# Ranking antibody Fv variants against a DUF1330 protein

Target, a DUF1330 domain-containing protein from Rhodobacterales: MTATVIALVTLREDQQLALSEYLRVTEPLLKKAGGRVVKRFEINEVIVGHRPARSVVIVEYPDRAAVDSVFESPEYKGIIPVRDIAFADYHVSIVET

Starting Fv: VH: EVQLVQSGAEVKKPGESLKISCKGSGYNFASSNVGWVRQMPGKGLEWMGMINVGSSQTRYSPSFQGQVTISADKSITTAYLQWSSLKASDTAMYYCARTRILRRGRTMDPWGQGTLVTVSS VL: DIVMTQTPLSSPVTLGQPASISCRSSQSLLNWLGIEELSWLQQRPGQPPRLLIYKASSRASGVPDRFSGSGAGTDFTLKISRVEAEDVGVYYCMQAYQFPWTFGGGTKVEIK

The predicted pose of the binder on its target:
């Protein structure tokens, strides 16, 4: 059963080295898990409330175990400090479909 | 206007040291990244490495690791590329460029005018 | 290292006619943020490189709309809808997906 993940992210524009390291570590994890970016949106205008992030990224995984194999991995846990430098906002959730 | 202005052409002999400069203006240099690119005569572009000016962290292409030093002085808005001992094979045009995340993409823009380095006996 | 392969190596074009330049990467340039980390640069004779296109298809400021980028994953194209004399030069694709950043070998556009 496909698991769909929504990421709400805002990049820090001057943190190119941190972003590159984050992507270097996480790219093999997502590929091994079968993760696939389906769509990306920019949030141009806020109608009600606060801007949650600048971007929305939708990623599909083959199942929930694949999602867990990424976010529970030692490699992912080890890169969290770098992630927190690279991103101003970083929120990842599984959504119901 | 965002600009990068590089130091003038250099003619050197093998074994000499050299430090070339790249001065940024029109933007917040201290919160930026500067990359260096080599173009050998009649050849394409080669990424050498970069520096995050604010943290002084560097990243080098494996081909250039240990061959050059990238540094910056944010008080005078200048990045540097330096050799401790030049070789004839270092003869090339060297460009600096600002690197940044521009609306979710990583780019090199703008570029300096280039510094021609000629190393010959 | 990601290998960037450009074709053709040389593109002689009649003024006013289109030109098309291909770039293939040895792996996908789509990152997990949904960004194609592919840029196109123009280097006119005797000048430094200039950014034309970023994110595969977005034109940089001041770049004429006769330049367009397309493609995704591993296959990318730069098109010039009507070549002008000032478009003579060498065009490079560049990936910024992972370090070291790498360039294609270049495509020389010239007027025949």
């Amino acid at each position: 059963m496909t698991a769909t993940v929504i990421a709400l992210v805002t990049l820090r524009e001057d943190q190119q080295l941190a972003l590159s390291e984050y992507l270097r570590v996480t790219e093999p994890l997502l590929k091994k898990a079968g993760g696939r970016v389906v769509k990306r949106f920019e949030i141009n205008e806020v109608i009600v409330g606060h801007r949650p992030a600048r971007s929305v990224v939708i990623v599909e995984y083959p199942d929930r175990a694949a999602v867990d194999s990424v976010f529970e991995s030692p490699e992912y846990k080890g890169i969290i400090p770098v992630r927190d430098i690279a991103f101003a906002d970083y929120h990842v959730s599984i959504v119901e479909t | 206007e965002v600009q990068l202005v590089q130091s003038g052409a250099e003619v050197k002999k093998p074994g000499e040291s050299l430090k070339i400069s790249c001065k940024g203006s029109g933007y917040n240099f201290a919160s930026s990244n500067v990359g260096w690119v080599r173009q050998m005569p009649g050849k394409g572009l080669e990424w050498m490495g970069m520096i995050n000016v604010g943290s002084s962290q560097t990243r080098y292409s494996p081909s250039f690791q240990g061959q050059v030093t990238i540094s910056a002085d944010k008080s005078i808005t200048t990045a540097y590329l330096q050799w401790s001992s030049l070789k004839a094979s270092d003869t090339a045009m060297y460009y600096c460029a600002r690197t940044r995340i521009l609306r979710r993409g990583r780019t090199m823009d703008p570029w300096g005018q280039g510094t021609l380095v000629t190393v010959s006996s | 290292d990601i290998v960037m392969t450009q074709t053709p190596l040389s593109s002689p074009v009649t003024l006013g006619q289109p030109a098309s330049i291909s770039c293939r990467s040895s792996q996908s340039l789509l990152n997990w943020l949904g960004i194609e980390e592919l840029s196109w640069l123009q280097q006119r004779p005797g000048q430094p490189p200039r950014l034309l296109i970023y994110k595969a298809s977005s034109r940089a400021s001041g770049v004429p709309d006769r330049f367009s980028g397309s493609g995704a994953g591993t296959d990318f194209t730069l098109k010039i809808s009507r070549v002008e004399a000032e478009d003579v030069g060498v065009y490079y694709c560049m990936q910024a997906y992972q370090f070291p950043w790498t360039f294609g070998g270049g495509t020389k556009v010239e007027i025949k």

The site combines a loop around Glu13 and Asp14, a helical stretch from Gln16 to Leu30, and strands carrying Leu11, Arg40, Glu42 and Ser55. At the start, CDR-H3 reaches across the loop, the early helix and the strands, while CDR-L1 lies between the later helix and Arg40.

Binder residues are marked VH or VL, and all others belong to the target. Numbering is sequential along each chain. Each step edits the template, the best design so far. Structures and outcomes alike are computed, so effects on binding are plausible predictions rather than measurements.

## 1. VH Arg106 to Met

Changing VH Arg106 to Met in CDR-H3 ranks far better, and this variant becomes the template. The arginine lies against Gln16 and Leu19 and hydrogen-bonds to Ser20. Methionine keeps only the Leu19 contact, while VH Asn33 gains a hydrogen bond to Gln16. A neutral, nonpolar side chain probably suits Leu19 better, enough to offset a lost salt bridge between VH Arg100 and Glu13.

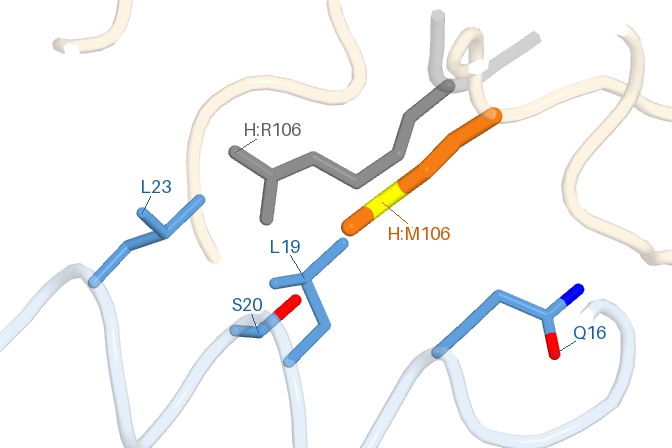
VH Arg106 to Met, with the old side chain gray, the new one orange, and target Gln16, Leu19, Ser20 and Leu23 blue. Here and below, any dashes link polar atoms that lie close in one sampled model; a bond that most other predictions lack is treated as absent in the text.

## 2. VH Ile101 to Phe

VH Ile101 to Phe, also in CDR-H3, ranks far worse. Both side chains touch Glu13, Gln16 and Leu19, but phenylalanine loses the backbone-to-backbone hydrogen bond with Glu13, and VH Thr99 loses its bond to Gln16. The ring may be too bulky to let the two backbones meet.

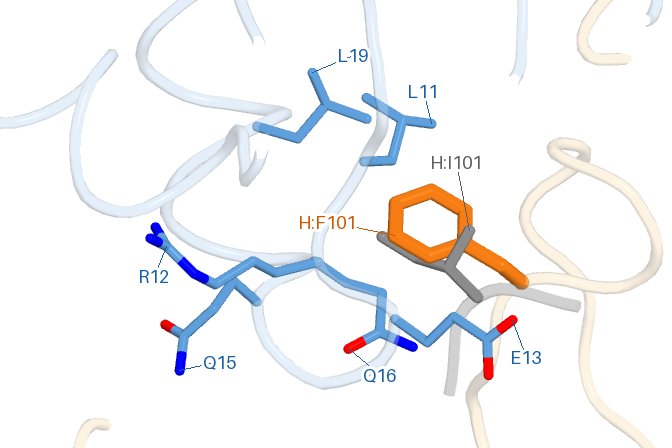
VH Ile101 to Phe beside target Leu11, Glu13, Gln16 and Leu19.

## 3. VL Tyr97 to Phe

With VL Tyr97 to Phe in CDR-L3, the design ranks about the same, and the template keeps tyrosine. Removing the hydroxyl ends a hydrogen bond to Glu27 and leaves the ring only grazing that residue. The bond seems to add little, perhaps because water can replace it.

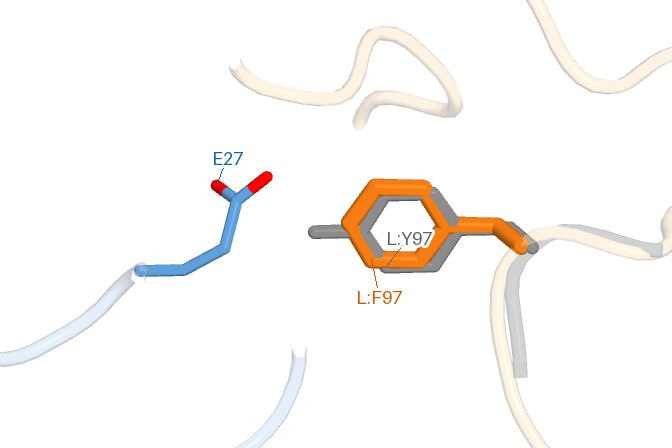
VL Tyr97 to Phe next to target Glu27.

## 4. VH Arg100 to Pro

The CDR-H3 edit VH Arg100 to Pro ranks far worse. In this template the arginine only brushes Glu13 and Gln16, yet the proline variant cannot be placed reliably on the target. Such light contacts do not explain the drop. Proline restricts the backbone and lacks an amide hydrogen, so it may distort the loop.

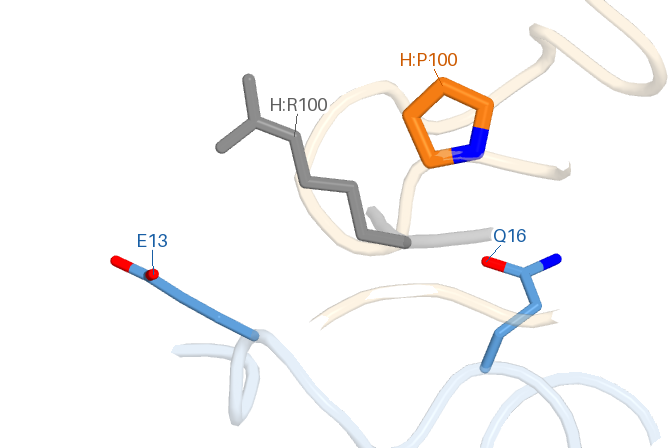
VH Arg100 to Pro near target Glu13 and Gln16.

## 5. VH Asn33 to Tyr

In CDR-H1, VH Asn33 to Tyr ranks far worse. Asparagine hydrogen-bonds to Gln16 and the backbone of Asp14, whereas tyrosine leaves the binding geometry uncertain. A large ring probably cannot fit where the short amide makes those bonds.

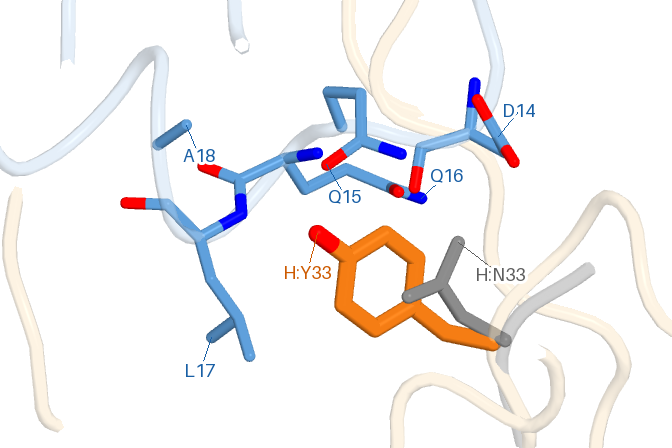
VH Asn33 to Tyr, laid onto the template's pose, with target Asp14, Gln15, Gln16 and Leu17.

## 6. VL Phe99 to Met

VL Phe99 to Met in CDR-L3 ranks about level with the template and is not kept. Methionine covers Leu17 and Ser20 as phenylalanine does, suggesting that this patch needs nonpolar bulk more than a ring. VL Tyr97 loses its hydrogen bond to Glu27, again at no evident cost.

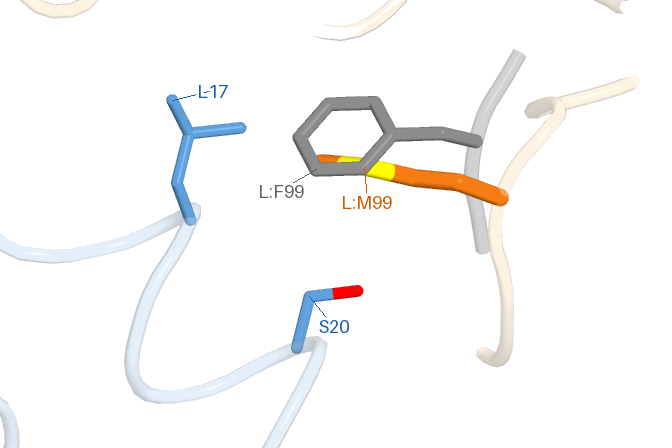
VL Phe99 to Met against target Leu17 and Ser20.

## 7. VH Ile101 to Tyr

Editing VH Ile101 to Tyr gives a design that ranks far worse. Tyrosine reaches Leu11 and still meets Gln16 and Leu19, but gives up both packing and backbone pairing with Glu13. VH Asn33 also loses its bond to the Asp14 backbone. As with phenylalanine, an aromatic ring appears to disturb the fit against the target loop.

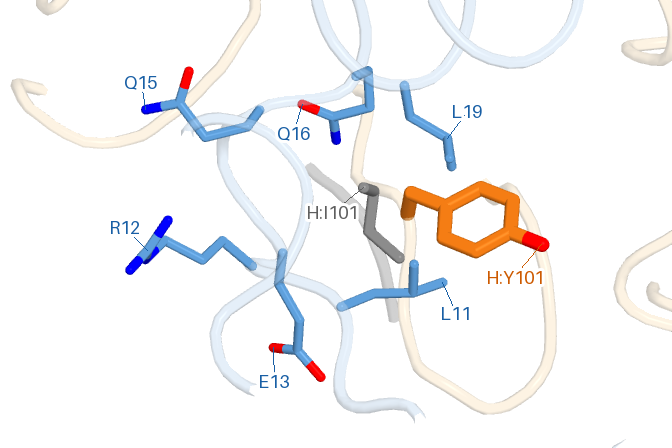
VH Ile101 to Tyr among target Leu11, Glu13, Gln16 and Leu19.

## 8. VH Arg100 to Gly

VH Arg100 to Gly ranks worse. Either residue makes only marginal contact with Glu13 and Gln16, but with glycine VH Asn33 loses its bond to Gln16 and VH Arg104 leaves Leu11. Together with the proline result, this suggests that the position helps shape CDR-H3, and that both extra freedom and extra constraint are costly.

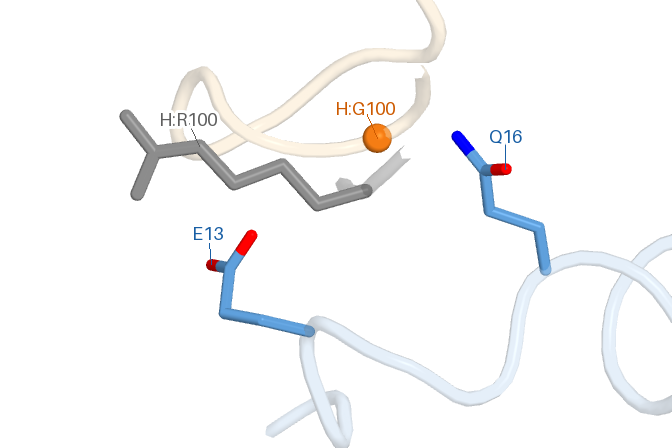
VH Arg100 to Gly with target Glu13 and Gln16.

## 9. Combined edits across the VH loops

Together, VH Ser31 to Lys, VH Asn33 to Asp, VH Gln57 to Glu and VH Arg100 to Val rank worse. VH Asp33 rests against Gln16 without the asparagine's hydrogen bonds, and VH Thr99 loses its bond to Gln16 too. VH Glu57 keeps the Leu17 contact, while VH Lys31 and VH Val100 stay peripheral. Aspartate's lack of a side-chain donor is a plausible cause, but no edit is isolated.

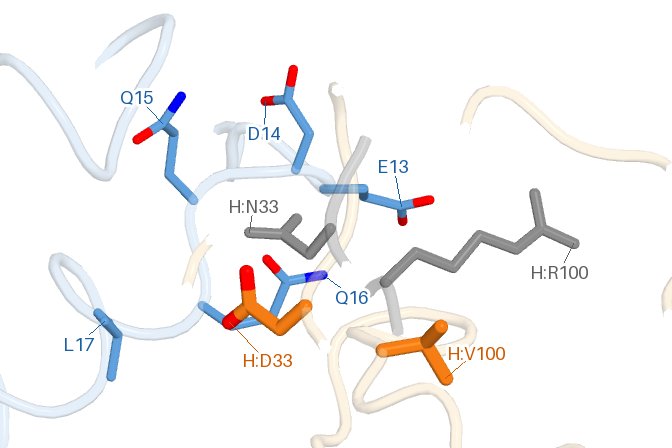
VH Asn33 to Asp and VH Arg100 to Val along target Glu13 through Leu17.

## 10. Combined edits in CDR-H1, L1 and L3

The variant with VH Ser31 to Tyr, VL Leu30 to Gln, VL Trp32 to Ser and VL Tyr97 to His ranks far worse. It has no dependable placement, so its new contacts are unknown. In the template, VL Trp32 lies against Tyr22, Leu23, Glu27, Leu30 and Val57 and hydrogen-bonds to Thr26. Serine could cover little of that surface, although the other edits may share the blame.

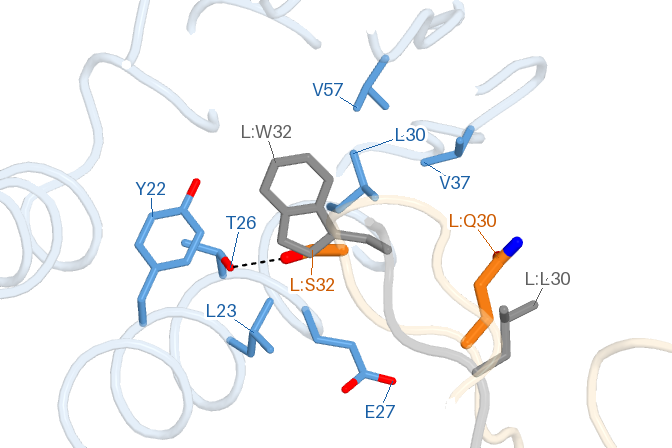
VL Trp32 to Ser and VL Leu30 to Gln, with target Tyr22, Leu23, Thr26, Glu27 and Leu30.

## 11. Combined edits in CDR-H1, H3 and L3

This step joins VH Ser31 to Lys, VH Asn33 to Asp, VH Thr99 to Asn and VL Tyr97 to Arg, and ranks far worse. VL Arg97 forms a salt bridge with Glu27, the VH Lys31 backbone bonds to Gln15, and VH Asp33 bonds to the backbones of Gln16 and Leu17. However, the bonds from VH Asn33 and VH Asn52 to the Asp14 backbone disappear, as does that from VH Thr99 to Gln16. The new polar contacts apparently do not make up for the original network.

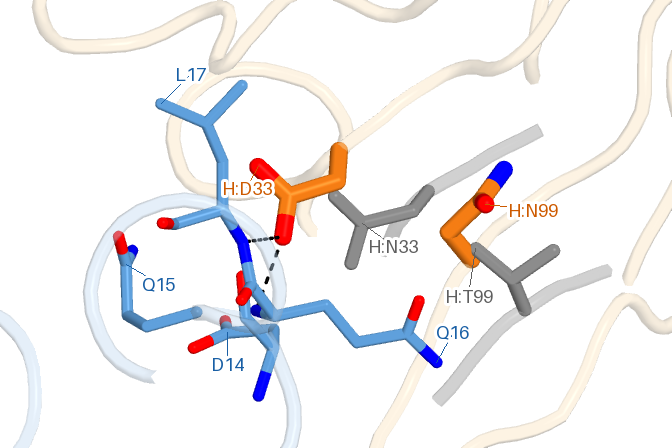
VH Asn33 to Asp and VH Thr99 to Asn beside target Asp14 through Leu17.

## 12. Combined edits in CDR-H1, H2 and L1

VH Ser31 to Thr, VH Asn52 to Asp, VH Gln57 to Leu and VL Trp32 to Lys rank far worse as a set. No trustworthy complex emerges. Aspartate would bring negative charge near Asp14, whose backbone VH Asn52 bonds to, and lysine would put a charge on the tryptophan's largely nonpolar patch. Either could contribute.

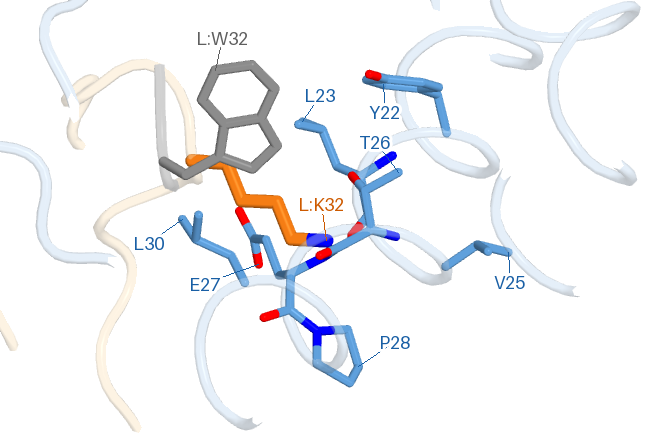
VL Trp32 to Lys, laid onto the template's pose, with target Leu23, Thr26, Glu27 and Leu30.

## 13. VH Arg104 to Asp

Reversing a CDR-H3 charge, VH Arg104 to Asp, ranks far better and joins VH Met106 in the template. The arginine contacts only Leu11. Aspartate keeps that contact and adds a salt bridge with Arg40 and a hydrogen bond to Ser55, while VH Arg100 regains its salt bridge with Glu13. In the starting design VH Arg104 sits close to Arg40 and Arg54, so an acid probably suits this positive neighborhood better.

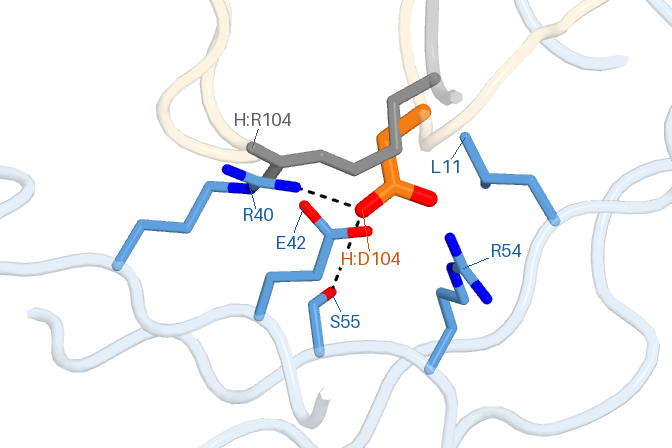
VH Arg104 to Asp among target Leu11, Arg40, Glu42, Arg54 and Ser55.

## 14. Combined edits in CDR-H2, L1 and L3

On the new template, VH Met50 to Tyr, VL Trp32 to Phe, VL Tyr97 to Leu and VL Phe99 to Tyr rank far worse. The prediction does not settle on a reliable arrangement. VH Met50 and VL Phe99 both touch Leu17 in the template, so tyrosines at both positions might crowd it, but the individual effects cannot be separated.

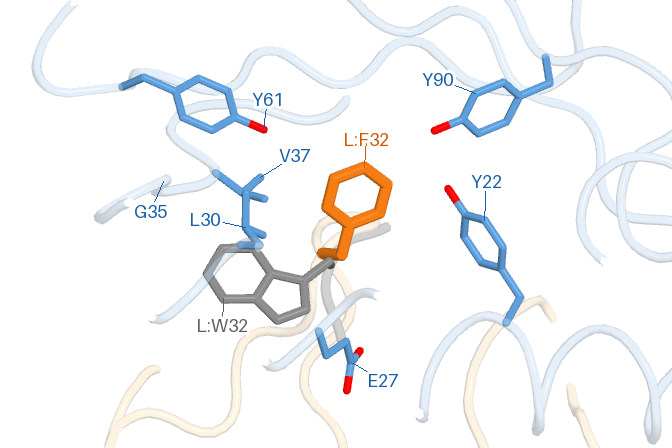
VL Trp32 to Phe near target Tyr22, Glu27, Leu30 and Val37.

## 15. Combined edits in CDR-H1, H3 and L1

A design carrying VH Ser32 to His, VH Thr99 to Tyr, VL Asn31 to Phe and VL Gly34 to Asn ranks far worse. Its position on the target is uncertain. Every edit enlarges a small residue, including VH Thr99, which hydrogen-bonds to Gln16, and VL Asn31, which touches Leu23. Crowding is a reasonable guess.

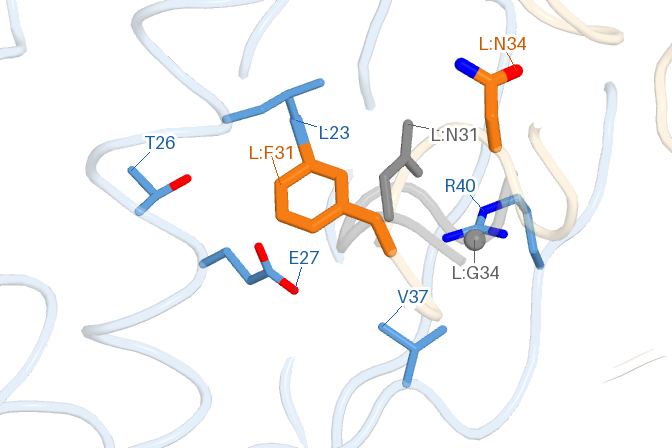
VL Asn31 to Phe and VL Gly34 to Asn, with target Leu23, Glu27, Val37 and Arg40.

## 16. VH Ile101 to Ser

Shrinking VH Ile101 to Ser ranks worse. Serine keeps the backbone bond and packing with Glu13 but no longer reaches Leu11 or Gln16, and VL Leu33 also loses Leu11. Backbone pairing alone therefore seems insufficient, and the side chain probably needs to fill the adjacent nonpolar space as well.

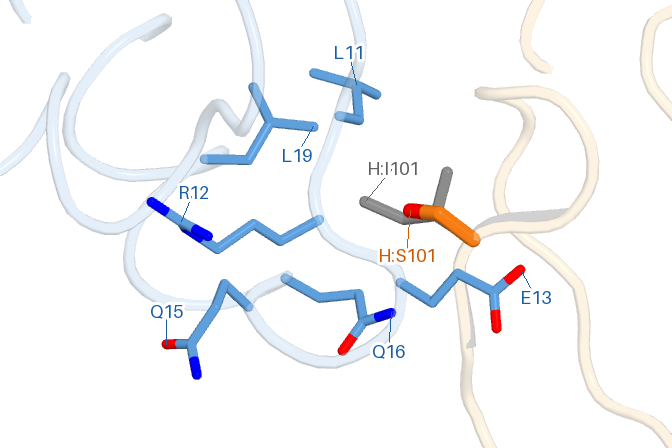
VH Ile101 to Ser beside target Leu11, Glu13, Gln16 and Leu19.

## 17. Combined edits in CDR-H2, H3 and L1

With VH Gln57 to Glu, VH Ile101 to Leu, VL Trp32 to Ile and VL Ile35 to Val, the design ranks better and becomes the template. VH Leu101 preserves the Glu13 backbone bond and the Leu11 contact, trading Gln16 for Leu19. VL Ile32 keeps Glu27 and Leu30 and exchanges Val37 for Leu23 and Thr26. VH Glu57 still meets Leu17, and VL Val35 still meets Arg40.

Nearby, VH Arg103 gains a backbone hydrogen bond to Arg40 and no longer sits close to the like-charged Arg54. Better aliphatic packing and less repulsion may both help, but the credit belongs to the set.

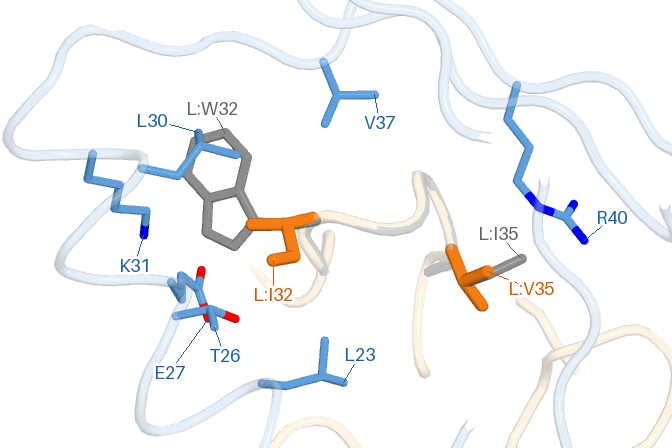
VL Trp32 to Ile and VL Ile35 to Val, with target Leu23, Thr26, Glu27, Leu30 and Arg40.

## The resulting design

The step 17 variant is the best overall and ranks far better than the start, with a confidently predicted interface. It carries VH Glu57, VH Leu101, VH Asp104, VH Met106, VL Ile32 and VL Val35.

Final Fv: VH: EVQLVQSGAEVKKPGESLKISCKGSGYNFASSNVGWVRQMPGKGLEWMGMINVGSSETRYSPSFQGQVTISADKSITTAYLQWSSLKASDTAMYYCARTRLLRDGMTMDPWGQGTLVTVSS VL: DIVMTQTPLSSPVTLGQPASISCRSSQSLLNILGVEELSWLQQRPGQPPRLLIYKASSRASGVPDRFSGSGAGTDFTLKISRVEAEDVGVYYCMQAYQFPWTFGGGTKVEIK

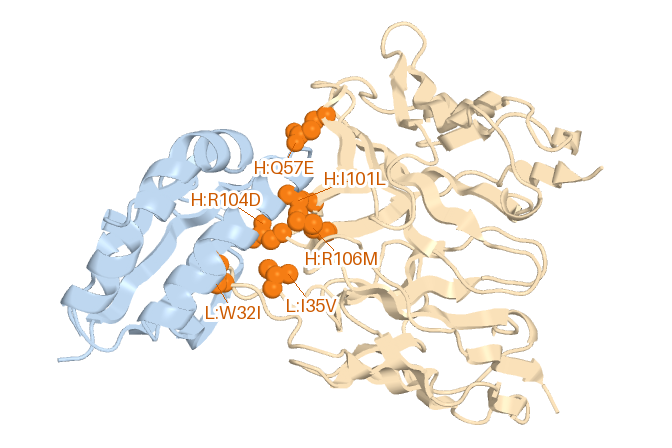
The whole final complex, with the target pale blue, the binder pale orange, and side chains that differ from the start as orange spheres.

## What this target wants from a binder

The predictions favor a CDR-H3 that matches the local chemistry. The clearest preferences, each from a single edit replacing arginine, are a nonpolar methionine at VH 106 against Leu19 and a short acid at VH 104 facing Arg40 and Ser55. At VH 101 they favor isoleucine or leucine, which pack near Leu11 and Leu19 while allowing backbone pairing with Glu13.

Around that core, the better-ranked designs keep small polar residues at VH 33, VH 52 and VH 99 to bond with Gln16 and the Asp14 backbone. They also keep nonpolar cover over Leu17 from VH 50 and VL 99, and over Leu23 and Leu30 from CDR-L1. Neither VL 32 nor VL 99 appears to need a ring, though the evidence for VL 32 comes from combined edits, and the hydroxyl of VL Tyr97 seems dispensable.

The predictions disfavor aromatics or serine at VH 101, proline or glycine at VH 100, and tyrosine at VH 33. Less certainly, they argue against a small polar or charged residue at VL 32, and against gaining new polar contacts at the expense of the network around Asp14 and Gln16.